Q: The target is a bacterial protein, the putative Se/S carrier protein-like domain-containing protein: MDVEIFSLITFDSTHSAIRAEKELMNNINVRIIPVPREITSGCGLSLKLDNNNINKAREILISKNIKTSGYYLIKKIGLSKEVTRYET

The starting binder is this nanobody: EVQLVESGGGLVQAGGSLRLSCAASGFFVVDFTVGWYRQAPGKQRVVVASIFPSGTTYYPDSVKGRFTISRDNAKNTVYLQMNSLKPEDTAVYYCAKDSKKRPGEKHWGQGTQVTVSS

In silico complex, binder last:
Amino acid sequence: MDVEIFSLITFDSTHSAIRAEKELMNNINVRIIPVPREITSGCGLSLKLDNNNINKAREILISKNIKTSGYYLIKKIGLSKEVTRYET
Amino acid sequence: EVQLVESGGGLVQAGGSLRLSCAASGFFVVDFTVGWYRQAPGKQRVVVASIFPSGTTYYPDSVKGRFTISRDNAKNTVYLQMNSLKPEDTAVYYCAKDSKKRPGEKHWGQGTQVTVSS
């Protein structure tokens, strides 16, 4: 049974998601993906990244004054998906 | 799911030093009060260090000057540097995160044993 663990960042706007990707891509491997069905977001785009990078990503986004709507841990076990929202 | 995992405990001679680590997930350590607590056999769990979101720290008199709490925000990890250890420091050491929504409520790690021999 395959297990995949990654982090996801959501935004209130498409502009914020695109700007976040630009600001992070020189430091962190990130990808824009559609927001998963399990997550309610202000826009349809999110950033996928390795879980090891979530703290560094947050520091960069705060320093660049890019607002986020949520941080999530995603654990995929076979066809099942567990979504955990980081507490703020 | 909030998780806290302590490490770095072990056996050390009196006068020695240890550094404990608390790796956190499910929250960012910079946003919450995080503390180190200890529980000696037959005793209540008591605080030995706290670090607040501001970076301000607290220590009880029993460990002040010997213990230092710190954090590495990029690693999302809180540390306890313990110097000049005494046999009375022997305990299970726990890391805990305070709740913002329910004052007094904490999320606890599983603990790491520290044993200080004479």

A: Every structure and every effect on binding here is a computed prediction, not a measurement.

Q: The first trial is F32M in the binder's CDR1, numbering sequentially along each chain. The starting design has no reliable placement on the target, so Phe32's contacts are unknown. Tell me whether the edit affects binding.

A: It seems to: predicted binding weakens. The variant cannot be placed either, so no contact explains why. The starting design remains the running best.

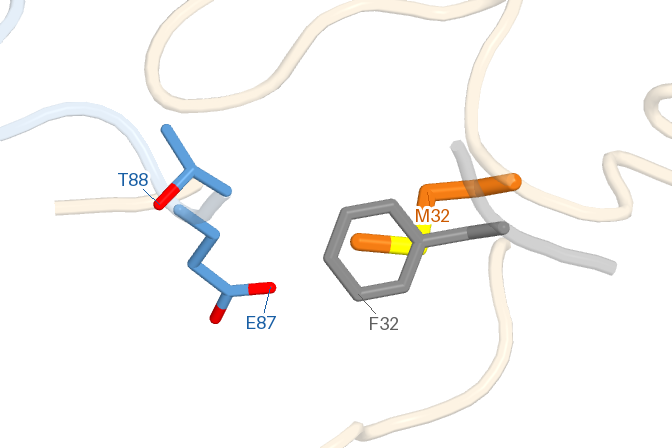
F32M near target Glu87 and Thr88, with the old side chain gray, the new one orange and target residues blue. Only one of the repeated predictions is pictured each time, with dashes for its possible hydrogen bonds; the text counts only contacts that most of the models share.

Q: F28L changes another CDR1 phenylalanine whose contacts are unknown. How would you characterise its impact on the bound state?

A: The modelled bound state is destabilised, and the edit is dropped. There is still no trustworthy pose to suggest a reason.

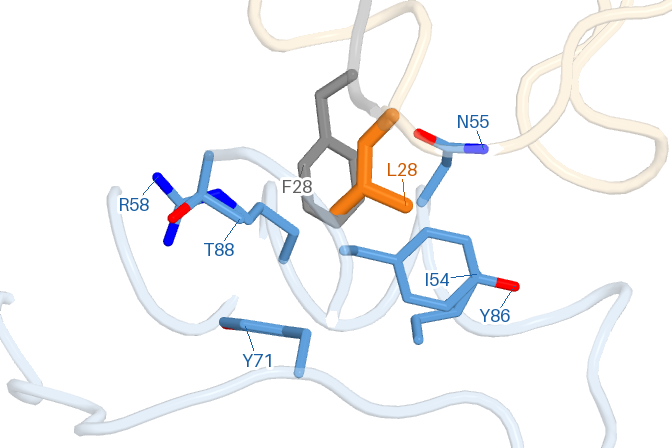
F28L with target Ile54, Asn55, Arg58, Tyr71, Tyr86 and Thr88.

Q: R102K and E105G change two CDR3 residues, also without known contacts. Are they bad news for binding?

A: No, the prediction is good news, and both enter the running best. The binder now has a discernible pose, though neither Lys102 nor Gly105 steadily touches the target. The benefit may be indirect, and neither edit can be credited alone.

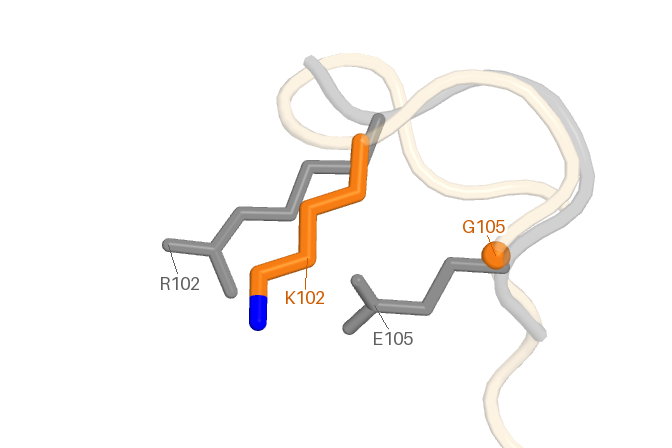
R102K and E105G, with no target residue close enough to draw.

Q: V30I enlarges a CDR1 valine that only grazes target Arg58. Is binding impaired?

A: Not at all; predicted binding is greatly enhanced, and the edit is kept. Ile30 rests against Glu59 and Ile62 in a helical part of the target. Binder Phe28 also gains contact with target Thr88, while binder Asn73 packs against and hydrogen-bonds to target Glu59. Isoleucine's extra carbon probably reaches nonpolar surface that valine misses, helping the surrounding residues settle.

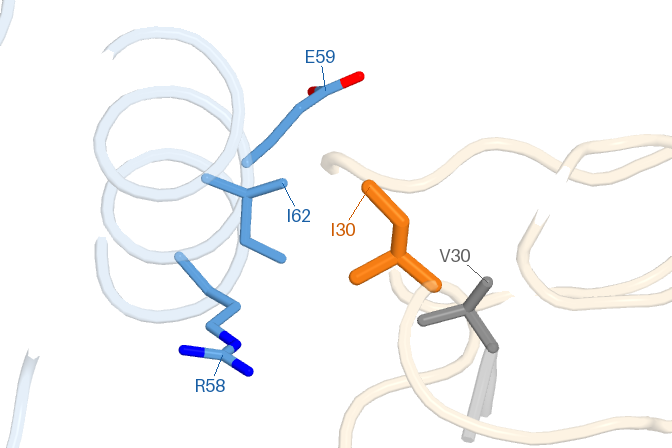
V30I with target Arg58, Glu59 and Ile62.

Q: T57I replaces a CDR2 threonine with no lasting target contact. Does it affect binding?

A: It doesn't appear to in the prediction. Ile57 also stays off the target, which probably explains the indifference. The running best keeps Thr57.

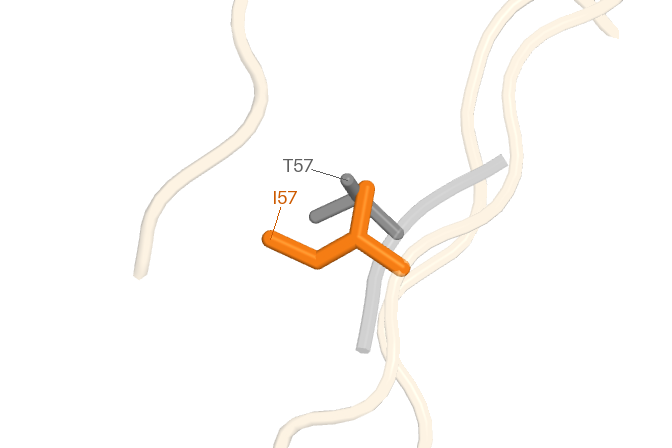
T57I, with no target residue close enough to draw.

Q: F52T and Y58N in CDR2 come with S99D in CDR3. None of the old residues consistently touches the target. What happens to the bound state?

A: It is predicted to be strongly destabilised, so the set is dropped. Thr52 and Asn58 find no steady partner, Asp99 sits near the like charge of target Glu87, and binder Ile30 loses target Ile62. Repulsion or a shift in the loops could contribute, but this trial cannot separate the edits.

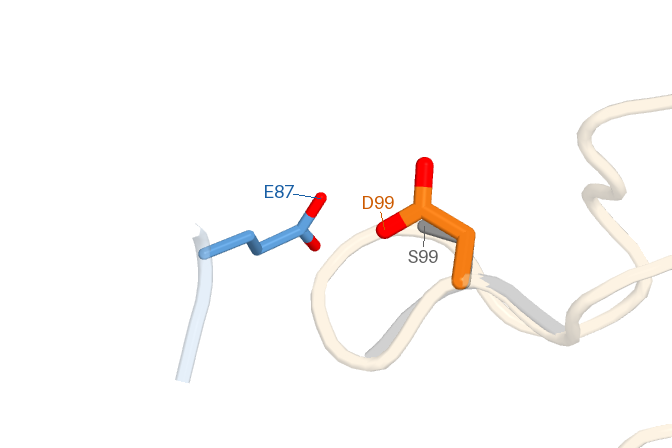
S99D near target Glu87, with the old binder laid onto the new pose.

Q: V34M changes a CDR1 valine that has no regular partner on the target. Is that bad news?

A: No, neither good nor bad for predicted binding. Met34 likewise stays out of the interface, and the edit is not kept.

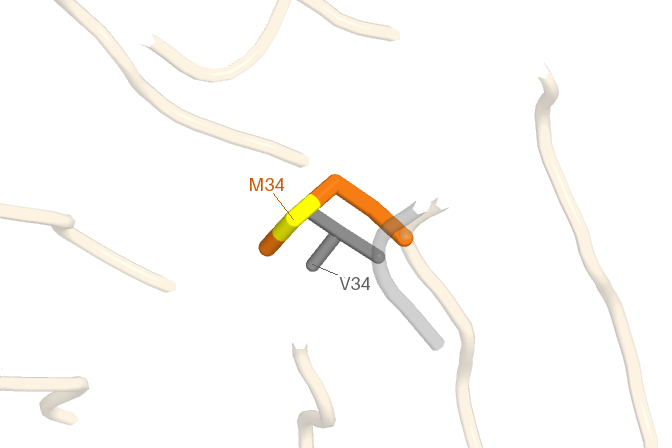
V34M, with no target residue close enough to draw.

Q: I30F and D31N come together. Binder Ile30 lies against target Glu59 and Ile62, and binder Asp31 forms a salt bridge with target Arg58. Is binding impaired?

A: Yes, severely in the prediction, and both are discarded. The binder can no longer be reliably placed. A rigid ring may not fit where isoleucine does, and neutral asparagine cannot form the salt bridge; either could be responsible.

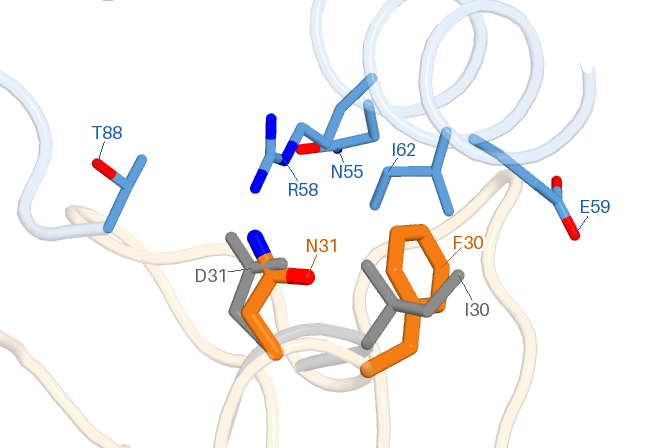
I30F and D31N laid onto the earlier pose, with target Asn55, Arg58, Glu59, Ile62 and Thr88.

Q: Take F27H, I30Y and H107K. Binder Phe27 packs against target Glu87, which binder His107 just brushes, and Ile30 meets target Glu59 and Ile62. Tell me whether these affect binding.

A: They seem to: predicted binding weakens sharply, and none is kept. No dependable pose remains. Tyrosine may crowd the target helix, though the smaller, more polar ring at 27 or the new lysine could also matter.

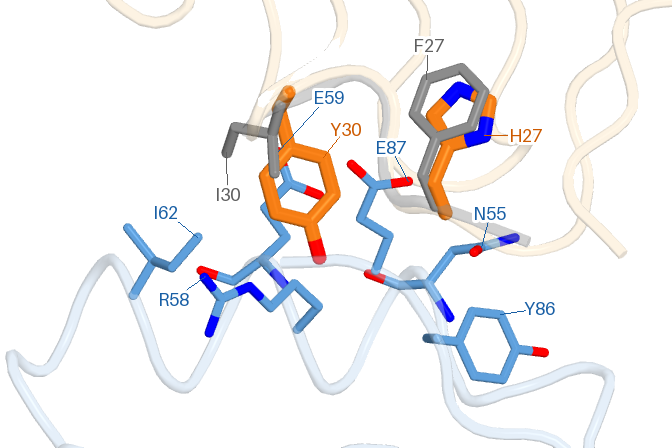
I30Y and F27H laid onto the earlier pose, with target Asn55, Arg58, Glu59, Ile62, Tyr86 and Glu87.

Q: Y58N and S99D return, now with P103K in CDR3, all at positions without steady target contact. How would you characterise their impact?

A: The modelled bound state is stabilised, and all three join the running best. The contacts don't explain it: Asn58 and Lys103 hold nothing on the target, and Asp99 again lies near target Glu87. The earlier loss may therefore have come from F52T, or P103K may offset a cost of the other two.

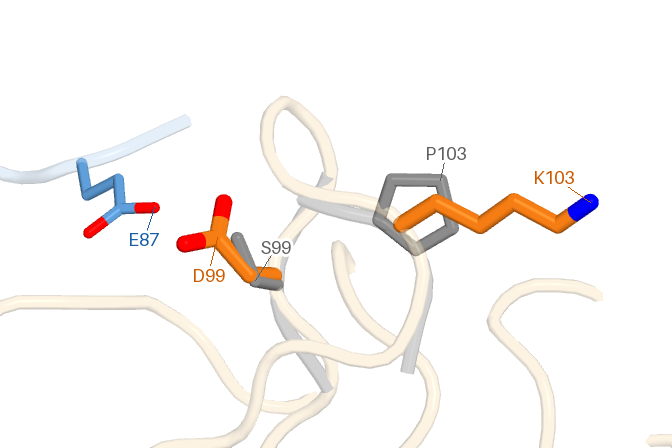
S99D and P103K with target Glu87.

Q: Next are F32L, D99K and K100D. Binder Phe32 packs against target Glu87 and Thr88, Asp99 is near that glutamate, and Lys100 hydrogen-bonds to that threonine's backbone. Is this bad news?

A: Yes, it's bad news for predicted binding, and the running best stands. Leu32 retains only Thr88, while Lys99 and Asp100 have no steady partners. Binder Val2 picks up target Glu87, but binder Phe28 loses target Thr88. The lost packing and hydrogen bond plausibly outweigh any relief from charge repulsion.

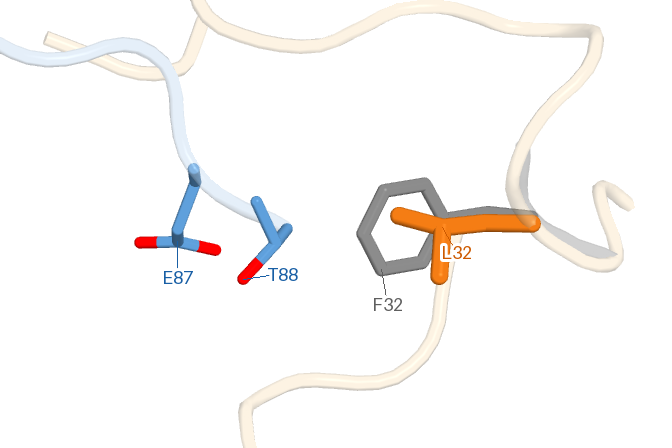
F32L with target Glu87 and Thr88.

Q: I30V shortens the binder residue resting on target Glu59 and Ile62, while G105K changes one outside the interface. Is binding impaired?

A: Yes, predicted binding is badly impaired, and neither is kept. Val30 merely skims target Arg58, and Lys105 finds no partner. Binder Phe28 loses target Thr88, and the hydrogen bonds from binder Asn73 and Ala74 to target Glu59 and Asn55 disappear. This largely mirrors V30I, making valine the likelier cause.

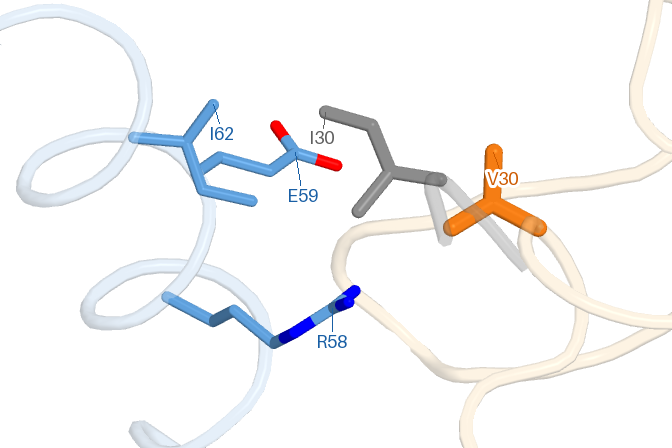
I30V with target Arg58, Glu59 and Ile62.

Q: F28K replaces a binder ring nestled among target Ile54, Asn55, Arg58, Tyr71, Tyr86 and Thr88. Does it affect binding?

A: It seems to: predicted binding weakens greatly, the pose becomes uncertain, and Phe28 stays. Lysine probably cannot match a flat ring's packing against the isoleucine and tyrosines, and it would bring positive charge near target Arg58.

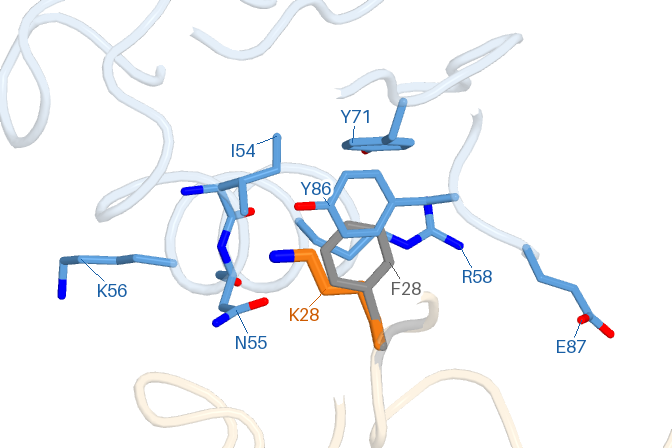
F28K laid onto the earlier pose, with target Ile54, Asn55, Lys56, Arg58, Tyr71, Tyr86 and Glu87.

Q: Consider G26Y, F28E and I30W. Binder Gly26 shares a backbone hydrogen bond with target Glu87, Phe28 occupies the site just described, and Ile30 contacts target Glu59 and Ile62. How does the bound state respond?

A: It is heavily destabilised in the prediction, with no credible pose, and all three are dropped. Burying a charge at 28 or adding bulk at 26 and 30 could each be costly.

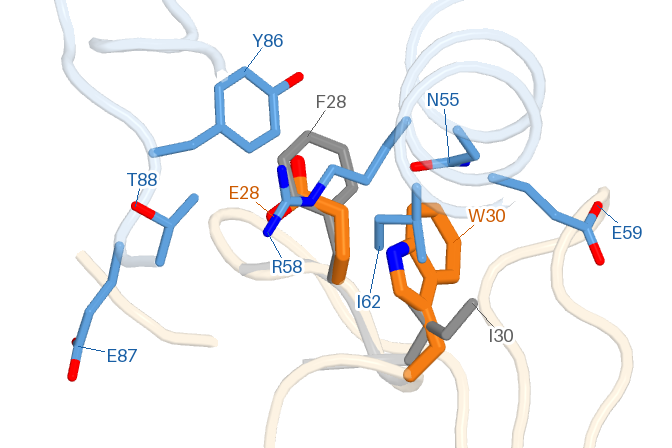
F28E and I30W laid onto the earlier pose, with target Asn55, Arg58, Glu59, Ile62, Tyr86, Glu87 and Thr88.

Q: I30V now comes with T56N. Binder Ile30 touches target Glu59 and Ile62, while Thr56 in CDR2 has no stable contact. Is the pair bad news?

A: Yes, very bad news for predicted binding, and it is set aside. Asn56 stays clear of the target, and Val30 hardly reaches target Arg58. Binder Phe28 and Asn73 lose their packing against target Thr88 and Glu59, respectively. A second large loss with a different companion edit again implicates valine.

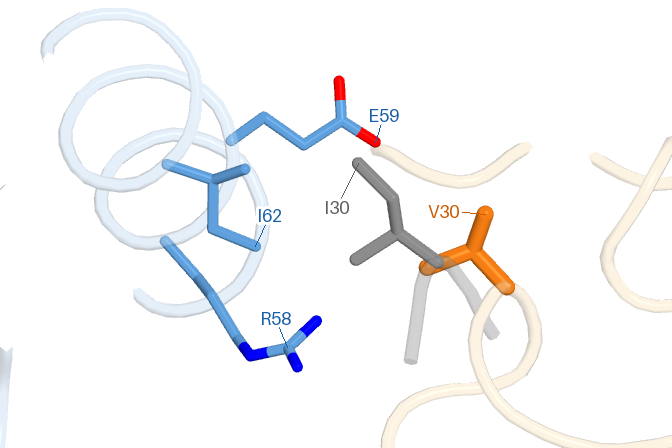
I30V beside target Arg58, Glu59 and Ile62.

Q: G26N adds a side chain where the binder's backbone hydrogen-bonds to that of target Glu87. Is binding impaired?

A: Yes, it is predicted to be, so Gly26 stays. Asn26 preserves the backbone bond and binder Val2 gains contact with target Glu87, but binder Lys100 loses its bond to target Thr88. Glycine's small size or flexibility may let the loops seat better.

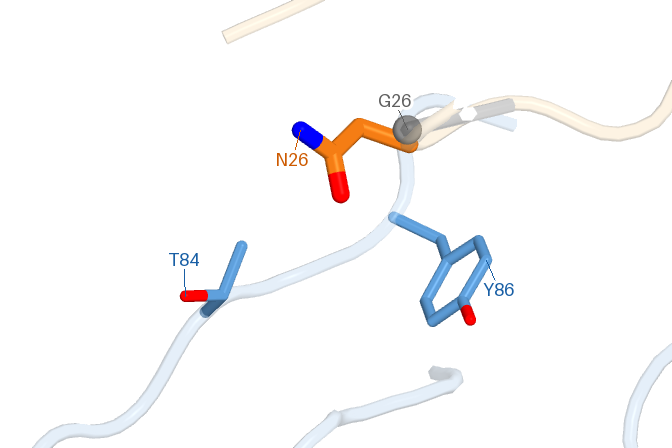
G26N with target Thr84 and Tyr86.

Q: Now F28Q, D31E and K97N. Binder Phe28 fills its tyrosine-lined site, while Asp31 and Lys97 form salt bridges with target Arg58 and Glu87, respectively. Tell me whether binding changes.

A: It seems to: predicted binding falls steeply, no pose can be trusted, and the running best is unchanged. Losing the ring, lengthening the acid and removing the positive charge could each disturb an interaction, but their shares are unknown.

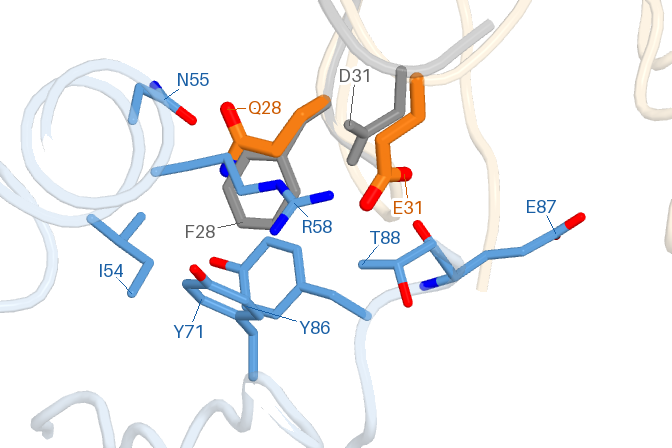
F28Q and D31E laid onto the earlier pose, with target Ile54, Asn55, Arg58, Tyr71, Tyr86, Glu87 and Thr88.

Q: T57L revisits binder Thr57, which has no persistent target contact. What is its impact on the bound state?

A: The modelled bound state is essentially unaltered, and the edit is not kept. Like isoleucine, leucine finds no partner here, so its hydrophobic surface presumably adds nothing.

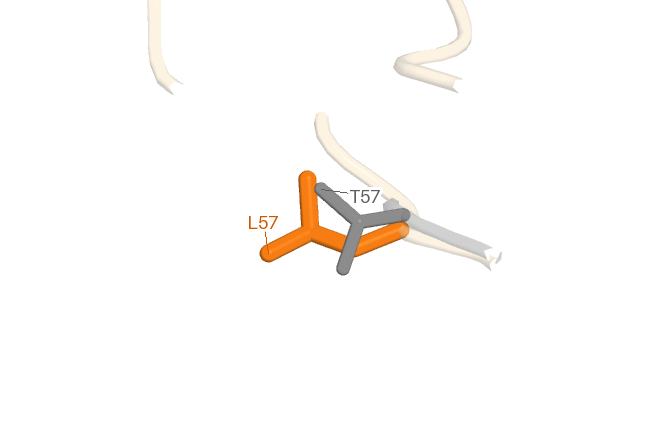
T57L, with no target residue close enough to draw.

Q: G26R and F27N change binder residues that contact target Glu87, and I30W changes the one against target Glu59 and Ile62. Are they bad news?

A: Yes, predicted binding is far weaker, and none is kept. The binder has no convincing placement. Crowding at 26 or 30 and lost ring packing at 27 are all plausible causes.

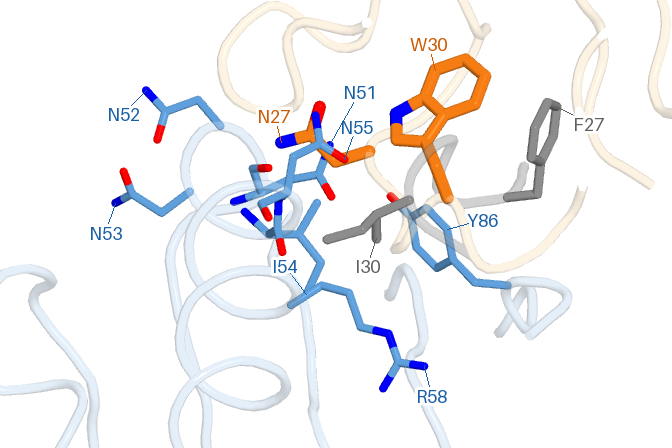
F27N and I30W laid onto the earlier pose, with target Asn51, Asn52, Asn53, Ile54, Asn55, Arg58 and Tyr86.

Q: Which design is best overall?

A: The one carrying V30I, Y58N, S99D, R102K, P103K and E105G. It is predicted to bind far better than the start, with moderate confidence in its interface. Its sequence is: EVQLVESGGGLVQAGGSLRLSCAASGFFVIDFTVGWYRQAPGKQRVVVASIFPSGTTNYPDSVKGRFTISRDNAKNTVYLQMNSLKPEDTAVYYCAKDDKKKKGGKHWGQGTQVTVSS

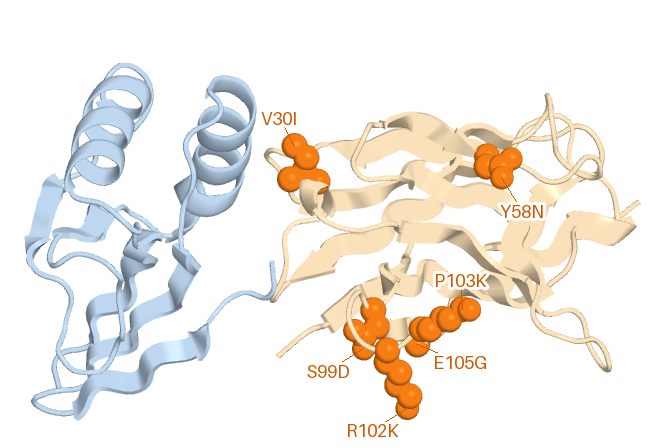
The final complex, with the target pale blue, the binder pale orange and side chains that differ from the start as orange spheres.

Q: What does this target want from a binder?

A: The predictions favor an interface led by CDR1. Binder Phe28 supplies an aromatic ring between the target's helical Ile54, Asn55 and Arg58 and its Tyr71, Tyr86 and Thr88. Position 30 favors isoleucine against target Glu59 and Ile62: valine seems too short, and aromatics may be too bulky, though they appear only alongside other edits. The binder's acidic Asp31 pairs with target Arg58, while framework Asn73 meets target Glu59, and framework Ala74 and Asn76 meet target Asn55.

Around target Glu87 and Thr88, the favored binder offers a backbone hydrogen bond from Gly26, rings from Phe27 and Phe32, a salt bridge from Lys97 and a hydrogen bond from Lys100. The evidence for positions 27, 31, 97 and 100 comes only from contacts and combined edits.

The predictions argue against replacing the CDR1 rings, enlarging Gly26 or disturbing the salt bridges. Larger hydrophobic side chains at binder positions 34 and 57 bring no expected gain, yet some combined edits outside the interface do change the prediction, so contacts alone are an incomplete guide.